# An antibody Fv against the PB1 domain of protein kinase C zeta

The target is the PB1 domain of human protein kinase C zeta, a protein interaction module. The site is a largely acidic helix and the polar loop that follows it.

Target sequence: RVRLKAHYGGDIFITSVDAATTFEELCEEVRDMCRLHQQHPLTLKWVDSEGDPCTVSSQMELEEAFRLARQCRDEGLIIHVFPS

Starting Fv: VH: QVQLVQSGAEVKKPGASVKVSCKGSGYNFDRGPLHWVRQAPGQRLEWIGEIRLKKGQTYYNQKFKGRVTLTVDISASTAYMELSSLRSEDTAVYYCARYFWEDGDNLLTAVWGQGTLVTVSS VL: DVVMTQSPLSLPVTPGEPASISCRSSQSLLDDNGNTFLNWYLQKPGQSPQLLIYGVSRRASGVPDRFSGSGSGTDFTLKISRVEAEDVGVYYCMQNSKTPYTFGQGTKVEIK

Structure prediction before any mutation:
């Protein structure tokens, strides 16, 4: 299980996701948490261990983000949400 | 991959109820909203409501409130629309539909069931 | 309810020529965040509707670039730059901003 902090606007939304969560499942969870329209495009950026924002736009990039977060023993994944 | 397969055509008398099923197959059925839409012969499409498959939360077009019930059986990957107190003007093709975002391109696609004809006649 | 009005309701076309369909809403579709959720669908004869355009101007996956959408506020347009034979059917606009979501009357596009 991975703790997820989603930053949208000035708000922070916290949930927990399975490490096997697909990118589409993550985006749906984010849309639901942030009360975004289901047809609203998203840009997601996760914050790596150095504090740098990295775009996550595919299943491969999400899996890499999970892998790096586990390697750094982070408490979870910080995601910034941009409705675009 | 993802398909929505609906139950077969139904003929009903006024005052009866009908329950249309929408079975999903493929990877993503248990997430996101599923919409129900109908189309009476020669008329425009009409939104009935939506159900959030994971949590079962429903939103209805007020026109149908009190007569329509949307439900889901996650274990069977099947959603249902039940419409009660049928009238002749409820004769229509009923569709289930949902949207998907494609990985990598952030492009939207839509999947619709094949439609279920419900005929209400005396 | 937001009433969606399309024009024309019937549009005979010659293959290779452009086509344009207008959709007008009874109230602004601009939400408080500056977003507008307006879709276009094509229903080919005997088929379920298919999504062409969402969010006013974004093409759905697999939709050819000869289809384009534009507009704002209450006035929206679908354009087909060069109509092909497979484009025949009924085109619907739909506002997806305010419940209940509502569709236009449809525009029947057919080869003359």

All structures and outcomes here are computed predictions, not measurements. Binder residues carry H: for the heavy chain or L: for the light chain, and target residues have no prefix. Numbering is sequential along each chain.

In the starting design, CDR-H1 and CDR-H2 face the helix acids Glu24, Glu28, Glu29 and Asp32. CDR-H3 and the light chain surround the loop from His37 to Pro41. Each mutant is made from and compared with the reference, the best design so far.

## CDR-L1 and the His37–Pro41 loop

L:N35Y is slightly superior by the score and becomes the reference. The asparagine hydrogen-bonds to His40 and rests against it. Tyrosine gives up that bond but covers both His40 and Pro41, and the broader ring contact may explain the small gain.

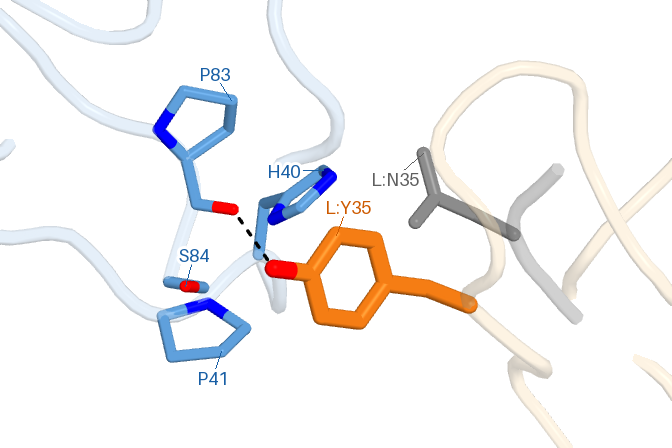
L:N35Y beside His40, Pro41, Pro83 and Ser84, with the old side chain gray, the new one orange and target residues blue. The close-ups each come from a single predicted structure, whose polar contacts are dashed; the text counts only contacts that most of the models share.

Together, H:K55Y and L:D31Y are far inferior by the score. In the reference, H:Lys55 only grazes Asp32, as L:Asp31 does His40. The mutant has no reliable pose, and these marginal contacts do not explain so large a drop.

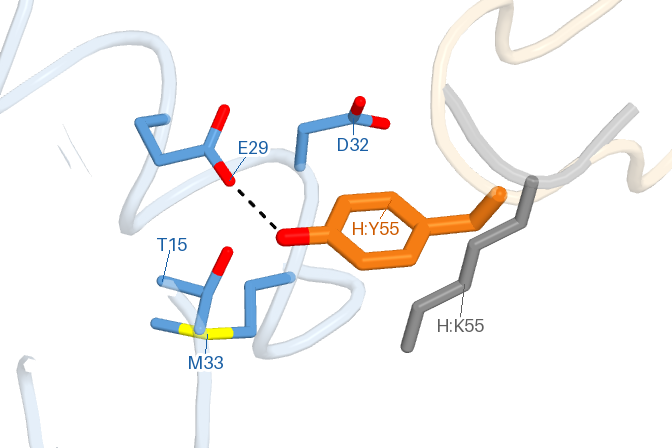
H:K55Y near Glu29, Asp32 and Met33, with the old binder laid onto the new pose.

L:F37V scores about level with the reference and is not kept. Phenylalanine lies against His37, Gln39 and His40, while valine retains His37 and Gln39. The ring's reach to His40 appears dispensable.

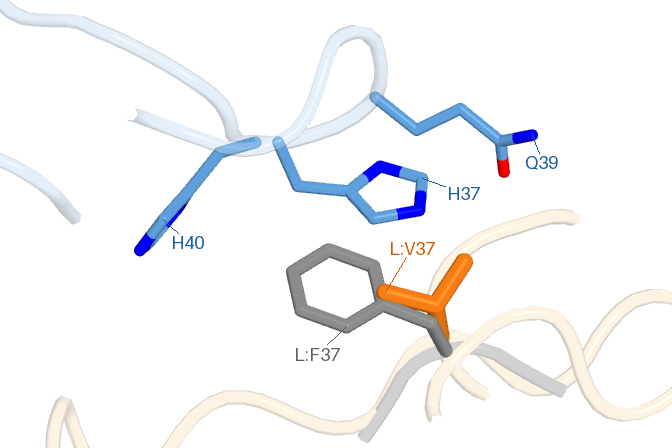
L:F37V with His37, Gln39 and His40.

## The heavy-chain loops along the helix and Gln38

The mutant with H:G32R and H:G104S is far inferior by the score. Both glycines sit by the helix: H:Gly32 brushes Glu28, and the H:Gly104 backbone hydrogen-bonds to Glu24. Side chains may crowd this approach or change the loop shapes, but the mutant cannot be placed with confidence.

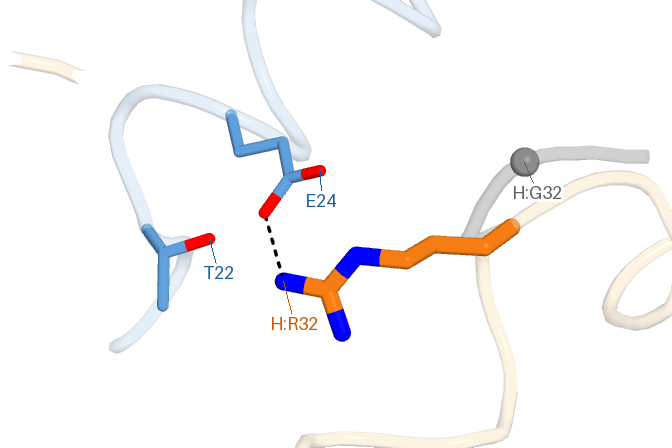
H:G32R with Thr22 and Glu24, the old binder overlaid on the new pose.

Combining H:Y99L, L:D31L and L:R58Y gives a far inferior score. H:Tyr99 rests on Gln38 in the reference, while L:Asp31 and L:Arg58 just reach His40 and Pro41, respectively. The replacements are all less polar, but without a dependable pose the cause stays open.

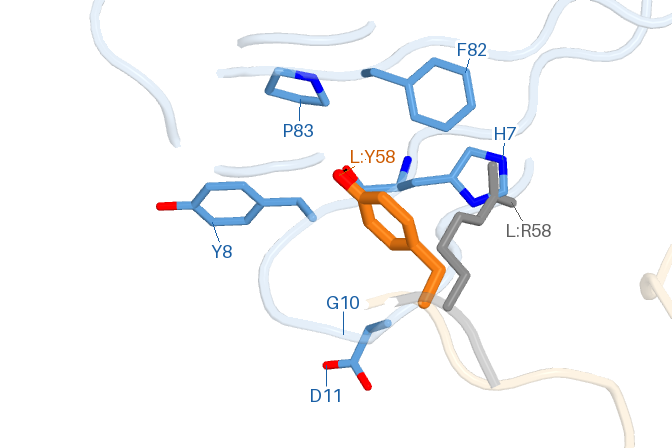
L:R58Y near His7, Tyr8, Phe82 and Pro83, the old binder overlaid on the new pose.

H:K55N, H:W101H and L:D31S are jointly inferior by the score. Of the residues replaced, only H:Trp101 is well engaged, lying against Arg31, Gln39 and Pro41 and hydrogen-bonding to the Gln38 backbone. The smaller histidine plausibly fills that space less well, although the new pose is uncertain and the other mutations may contribute.

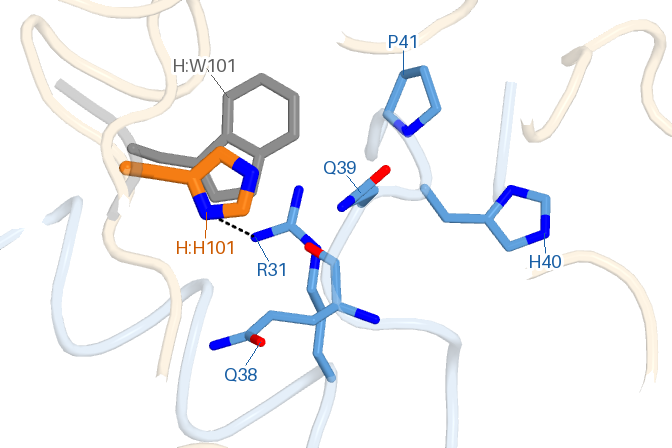
H:W101H among Arg31, Gln38, Gln39, His40 and Pro41.

On its own, H:K55Y leaves the score essentially unchanged, and the reference stands. Where lysine hardly reaches Asp32, tyrosine covers Asp32 and Met33 and hydrogen-bonds to Glu29. Losses elsewhere, including H:Trp101 on Pro41, may offset this. The earlier paired drop therefore points to L:D31Y or to the combination.

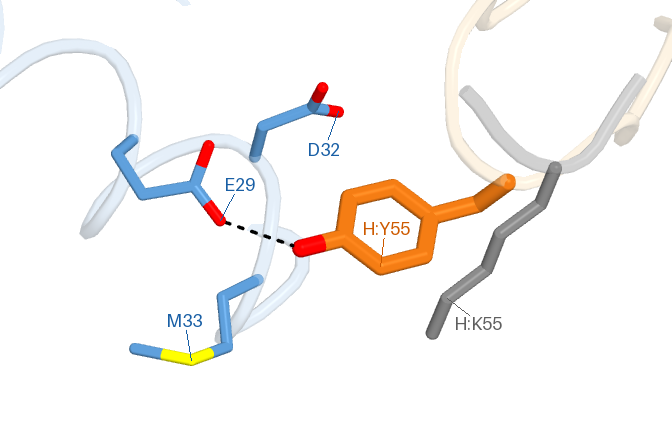
H:K55Y with Glu29, Asp32 and Met33, the old binder overlaid on the new pose.

With H:P33V, H:Y99N and L:N33D, the mutant is inferior by the score. H:Pro33 and H:Tyr99 both contact Gln38 in the reference, and L:Asn33 lies at the rim near His40 and Pro83. Disturbed packing around Gln38 is a possible cause, with no trustworthy pose to confirm it.

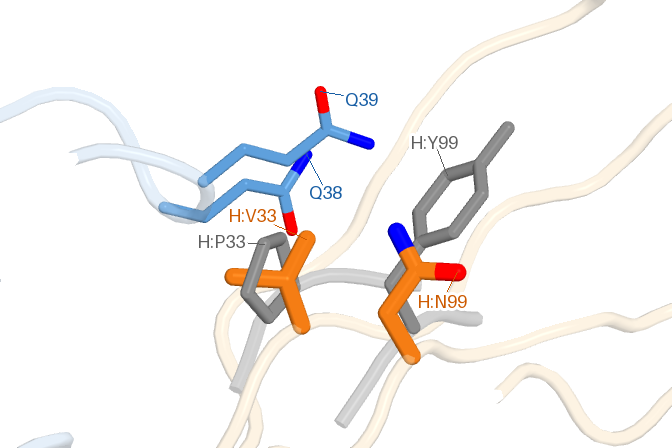
H:Y99N and H:P33V beside Gln38 and Gln39.

H:P33Q roughly ties with the reference and is not carried forward. Glutamine keeps the proline's packing against Gln38 and adds a hydrogen bond to it. Such a bond may gain little when it replaces bonds to water.

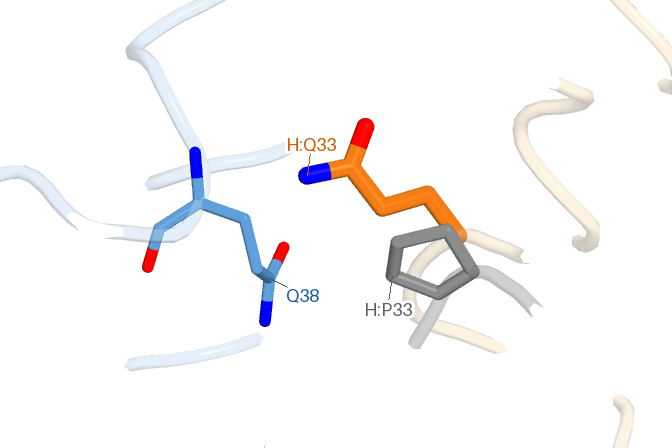
H:P33Q next to Gln38.

## The surface around His37

L:F37H is inferior by the score. Histidine keeps the contact with His37 but loses Gln39 and His40, and the CDR-H2 salt bridges to Glu29 and Asp32 also disappear. Since the smaller valine is tolerated, polarity is a likelier cause than size.

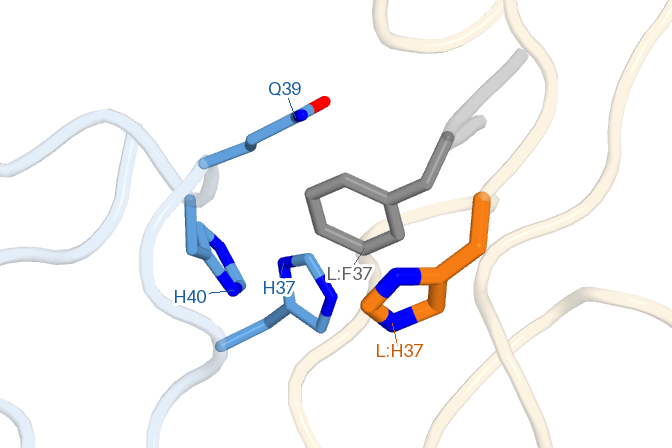
L:F37H with His37, Gln39 and His40.

The combination of H:Y99L, H:F100V and L:F37Y is far inferior by the score. It removes the ring on Gln38, shrinks a residue that skims Glu28, and adds a hydroxyl to the ring facing His37, Gln39 and His40. No reliable pose emerges, and the effects cannot be separated.

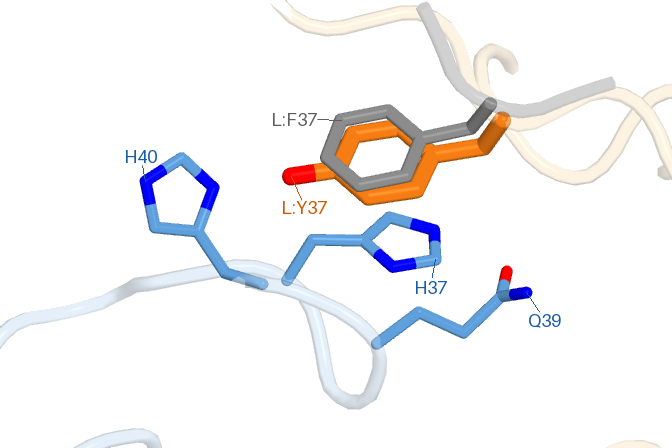
L:F37Y with His37, Gln39 and His40.

## CDR-H2 and the end of the helix

H:K55Y, H:Q57D and H:A110W together are far superior by the score, and all three enter the reference. H:Tyr55 again bonds to Glu29 and covers Asp32 and Met33. The other two positions have no steady target contact before or after. Nearby, the H:Gly32 backbone gains a hydrogen bond to Asp32, and H:Arg52 trades its Asp32 salt bridge for a bond to that residue's backbone, ending up close to Arg35.

Because H:K55Y alone is neutral, the gain seems to need at least one partner. H:Asp57 might ease the positive charge around H:Arg52 and Arg35, or H:Trp110 might support CDR-H3, but the contacts settle neither idea.

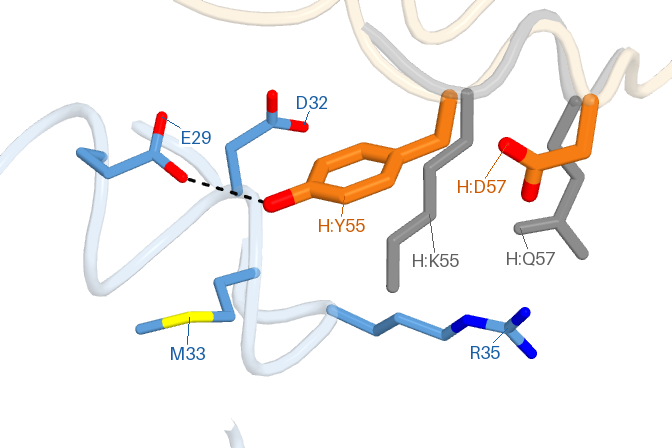
H:K55Y and H:Q57D with Glu29, Asp32, Met33 and Arg35, the old binder overlaid on the new pose.

Pairing H:K54Q with L:Y35T yields an inferior score. H:Lys54 forms a salt bridge with Glu29 and a hydrogen bond to Thr15, whereas glutamine offers only a hydrogen bond to Glu29. L:Thr35 keeps His40 but loses the tyrosine's contacts with Pro41 and Ser84. The lost charge, the shorter reach or both could be responsible.

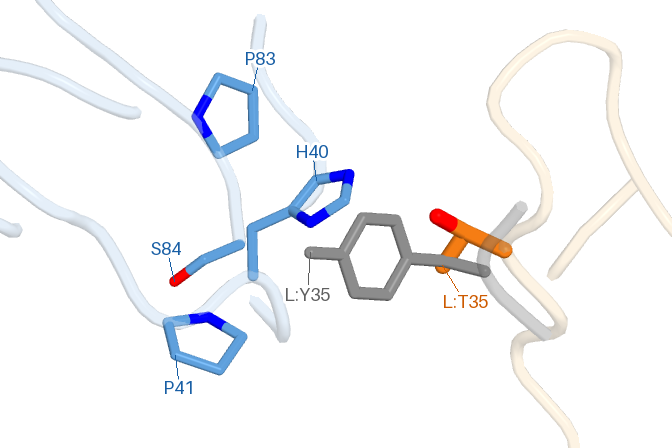
L:Y35T with His40, Pro41, Pro83 and Ser84.

The mutant carrying H:G32K, H:Y59W and H:N106H is far inferior by the score. In the reference, H:Gly32 bonds to Asp32 through its backbone, while H:Tyr59 and H:Asn106 only graze Arg35 and Glu24, respectively. The new pose is unresolved. As with H:G32R, a long side chain may not fit in the glycine's place, though neither mutation is tested alone.

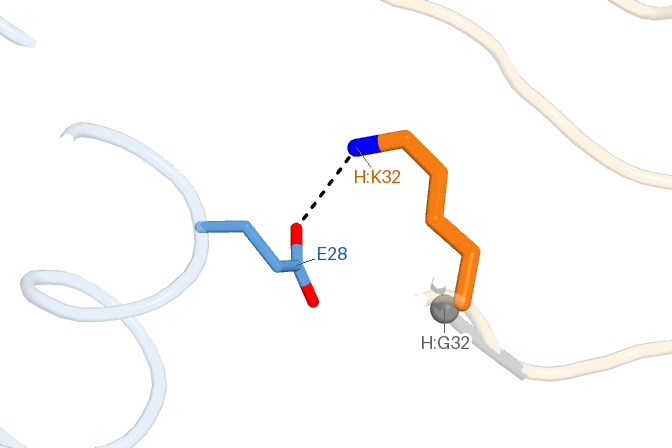
H:G32K near Glu28, the old binder overlaid on the new pose.

## CDR-H3 and the light chain around Gln39

H:D103Y, L:F37L and L:N96A make no clear difference to the score and are not kept. H:Tyr103 stays against Thr22, giving up the aspartate's hydrogen bond but removing a negative charge near Glu24. L:Leu37 holds His37 and Gln39 and loses His40. L:Ala96 touches His37 without the former hydrogen bonds to His37 and Gln39. Relief of repulsion may balance the lost bonds.

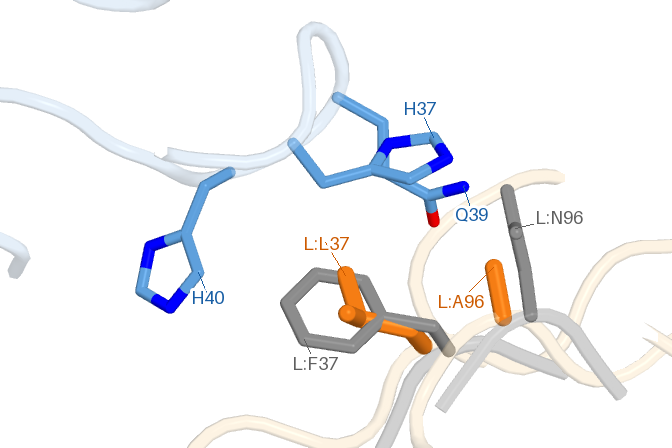
L:F37L and L:N96A with His37, Gln39 and His40.

With H:W110A, L:Y35N and L:F37V, the score is about the same, so the reference stays. Neither H:Trp110 nor the alanine has a steady target contact. L:Asn35 loses Ser84 but still meets His40 and Pro41, with hydrogen bonds to His40 and the Pro83 backbone. L:Val37 keeps only Gln39. This suggests that H:Trp110 is not essential to the earlier large gain and points, indirectly, toward the CDR-H2 mutations.

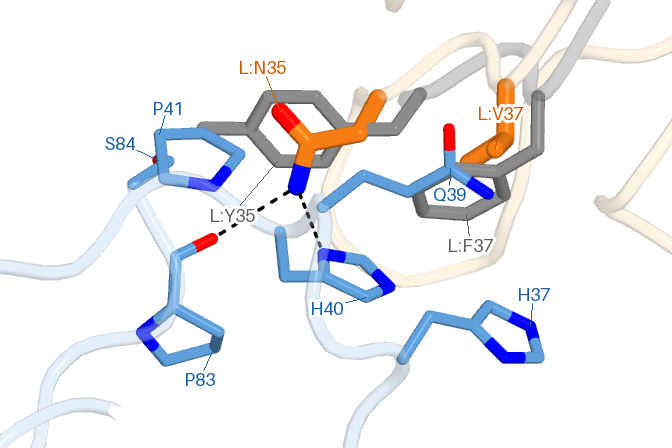
L:Y35N and L:F37V with His37, Gln39, His40, Pro41, Pro83 and Ser84.

H:R52V, H:W101D and L:D31H produce a far inferior score. In the reference, H:Arg52 contacts Asp32 and Arg35, H:Trp101 spans the site from Glu24 to Gln39, and L:Asp31 skims His40. Aspartate in place of tryptophan would remove a broad surface and put negative charge near the acidic helix. That is a plausible cause, but the mutant has no dependable pose.

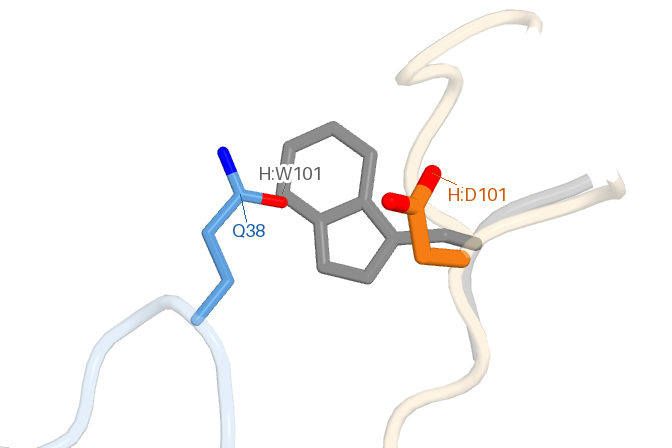
H:W101D near Gln38, the old binder overlaid on the new pose.

H:Y99P with H:N106K is superior by the score and becomes the reference. H:Tyr99 lies against Gln38 and Gln39 and hydrogen-bonds to the latter, whereas proline scarcely reaches Gln38. H:Lys106 brushes Ser57 where the asparagine brushed Glu24. These contacts do not explain the gain. Proline may shape CDR-H3, or lysine may complement the acidic target. Elsewhere, H:Arg52 regains its Asp32 salt bridge, H:Arg31 switches from Glu25 to Glu29, and H:Trp101 exchanges Glu24 for Pro41.

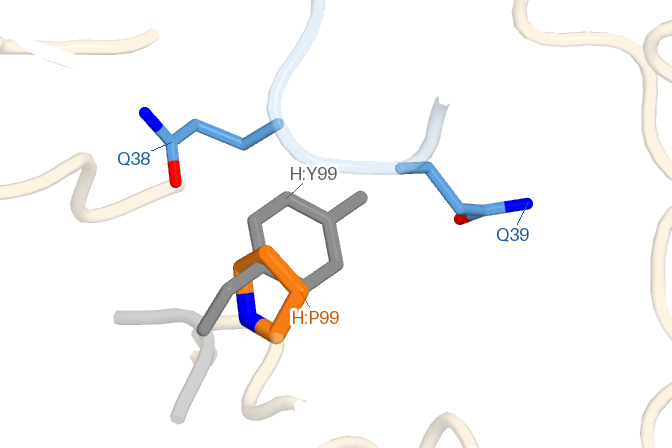
H:Y99P beside Gln38 and Gln39.

## The whole interface

This last mutant is the best overall and far superior to the start by the score. It carries L:N35Y, H:K55Y, H:Q57D, H:Y99P, H:N106K and H:A110W. In its predicted interface, which is moderately confident, H:Asp57 forms a salt bridge with Arg35 and H:Trp110 hydrogen-bonds to Gln39.

Final Fv: VH: QVQLVQSGAEVKKPGASVKVSCKGSGYNFDRGPLHWVRQAPGQRLEWIGEIRLKYGDTYYNQKFKGRVTLTVDISASTAYMELSSLRSEDTAVYYCARPFWEDGDKLLTWVWGQGTLVTVSS VL: DVVMTQSPLSLPVTPGEPASISCRSSQSLLDDNGYTFLNWYLQKPGQSPQLLIYGVSRRASGVPDRFSGSGSGTDFTLKISRVEAEDVGVYYCMQNSKTPYTFGQGTKVEIK

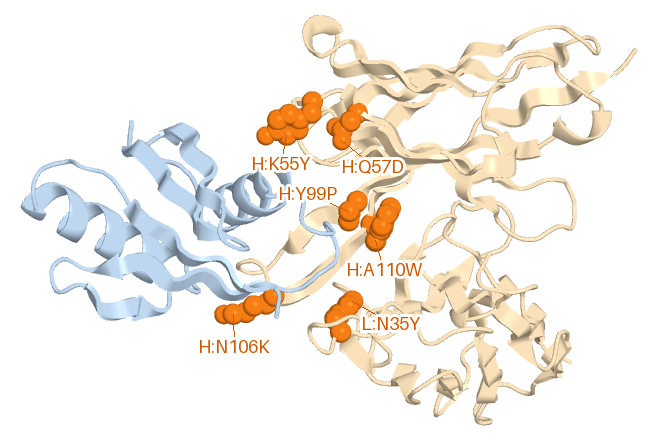
The final complex, with the target pale blue, the binder pale orange and side chains that differ from the start as orange spheres.

Along the helix, the predictions favor complementary charge: H:Arg31 and H:Lys54 at Glu29, H:Arg98 at Glu28 and H:Arg52 at Asp32, with H:Asp57 and H:Asp105 facing the target's Arg35 and Arg31. H:Tyr55 is favored only in combination.

At the loop, they favor a large aromatic, H:Trp101, between Arg31 and Pro41, and a nonpolar side chain at L:37, where phenylalanine, valine and leucine all appear acceptable. Tyrosine at L:35 has at most a slight edge over asparagine. H:99 need not be aromatic, since proline is favored alongside H:Lys106.

The predictions argue most directly against histidine at L:37. Long basic side chains in place of H:Gly32, smaller polar ones in place of H:Trp101, and replacements of L:Asp31 also look best avoided, although that evidence comes entirely from mutants with several mutations.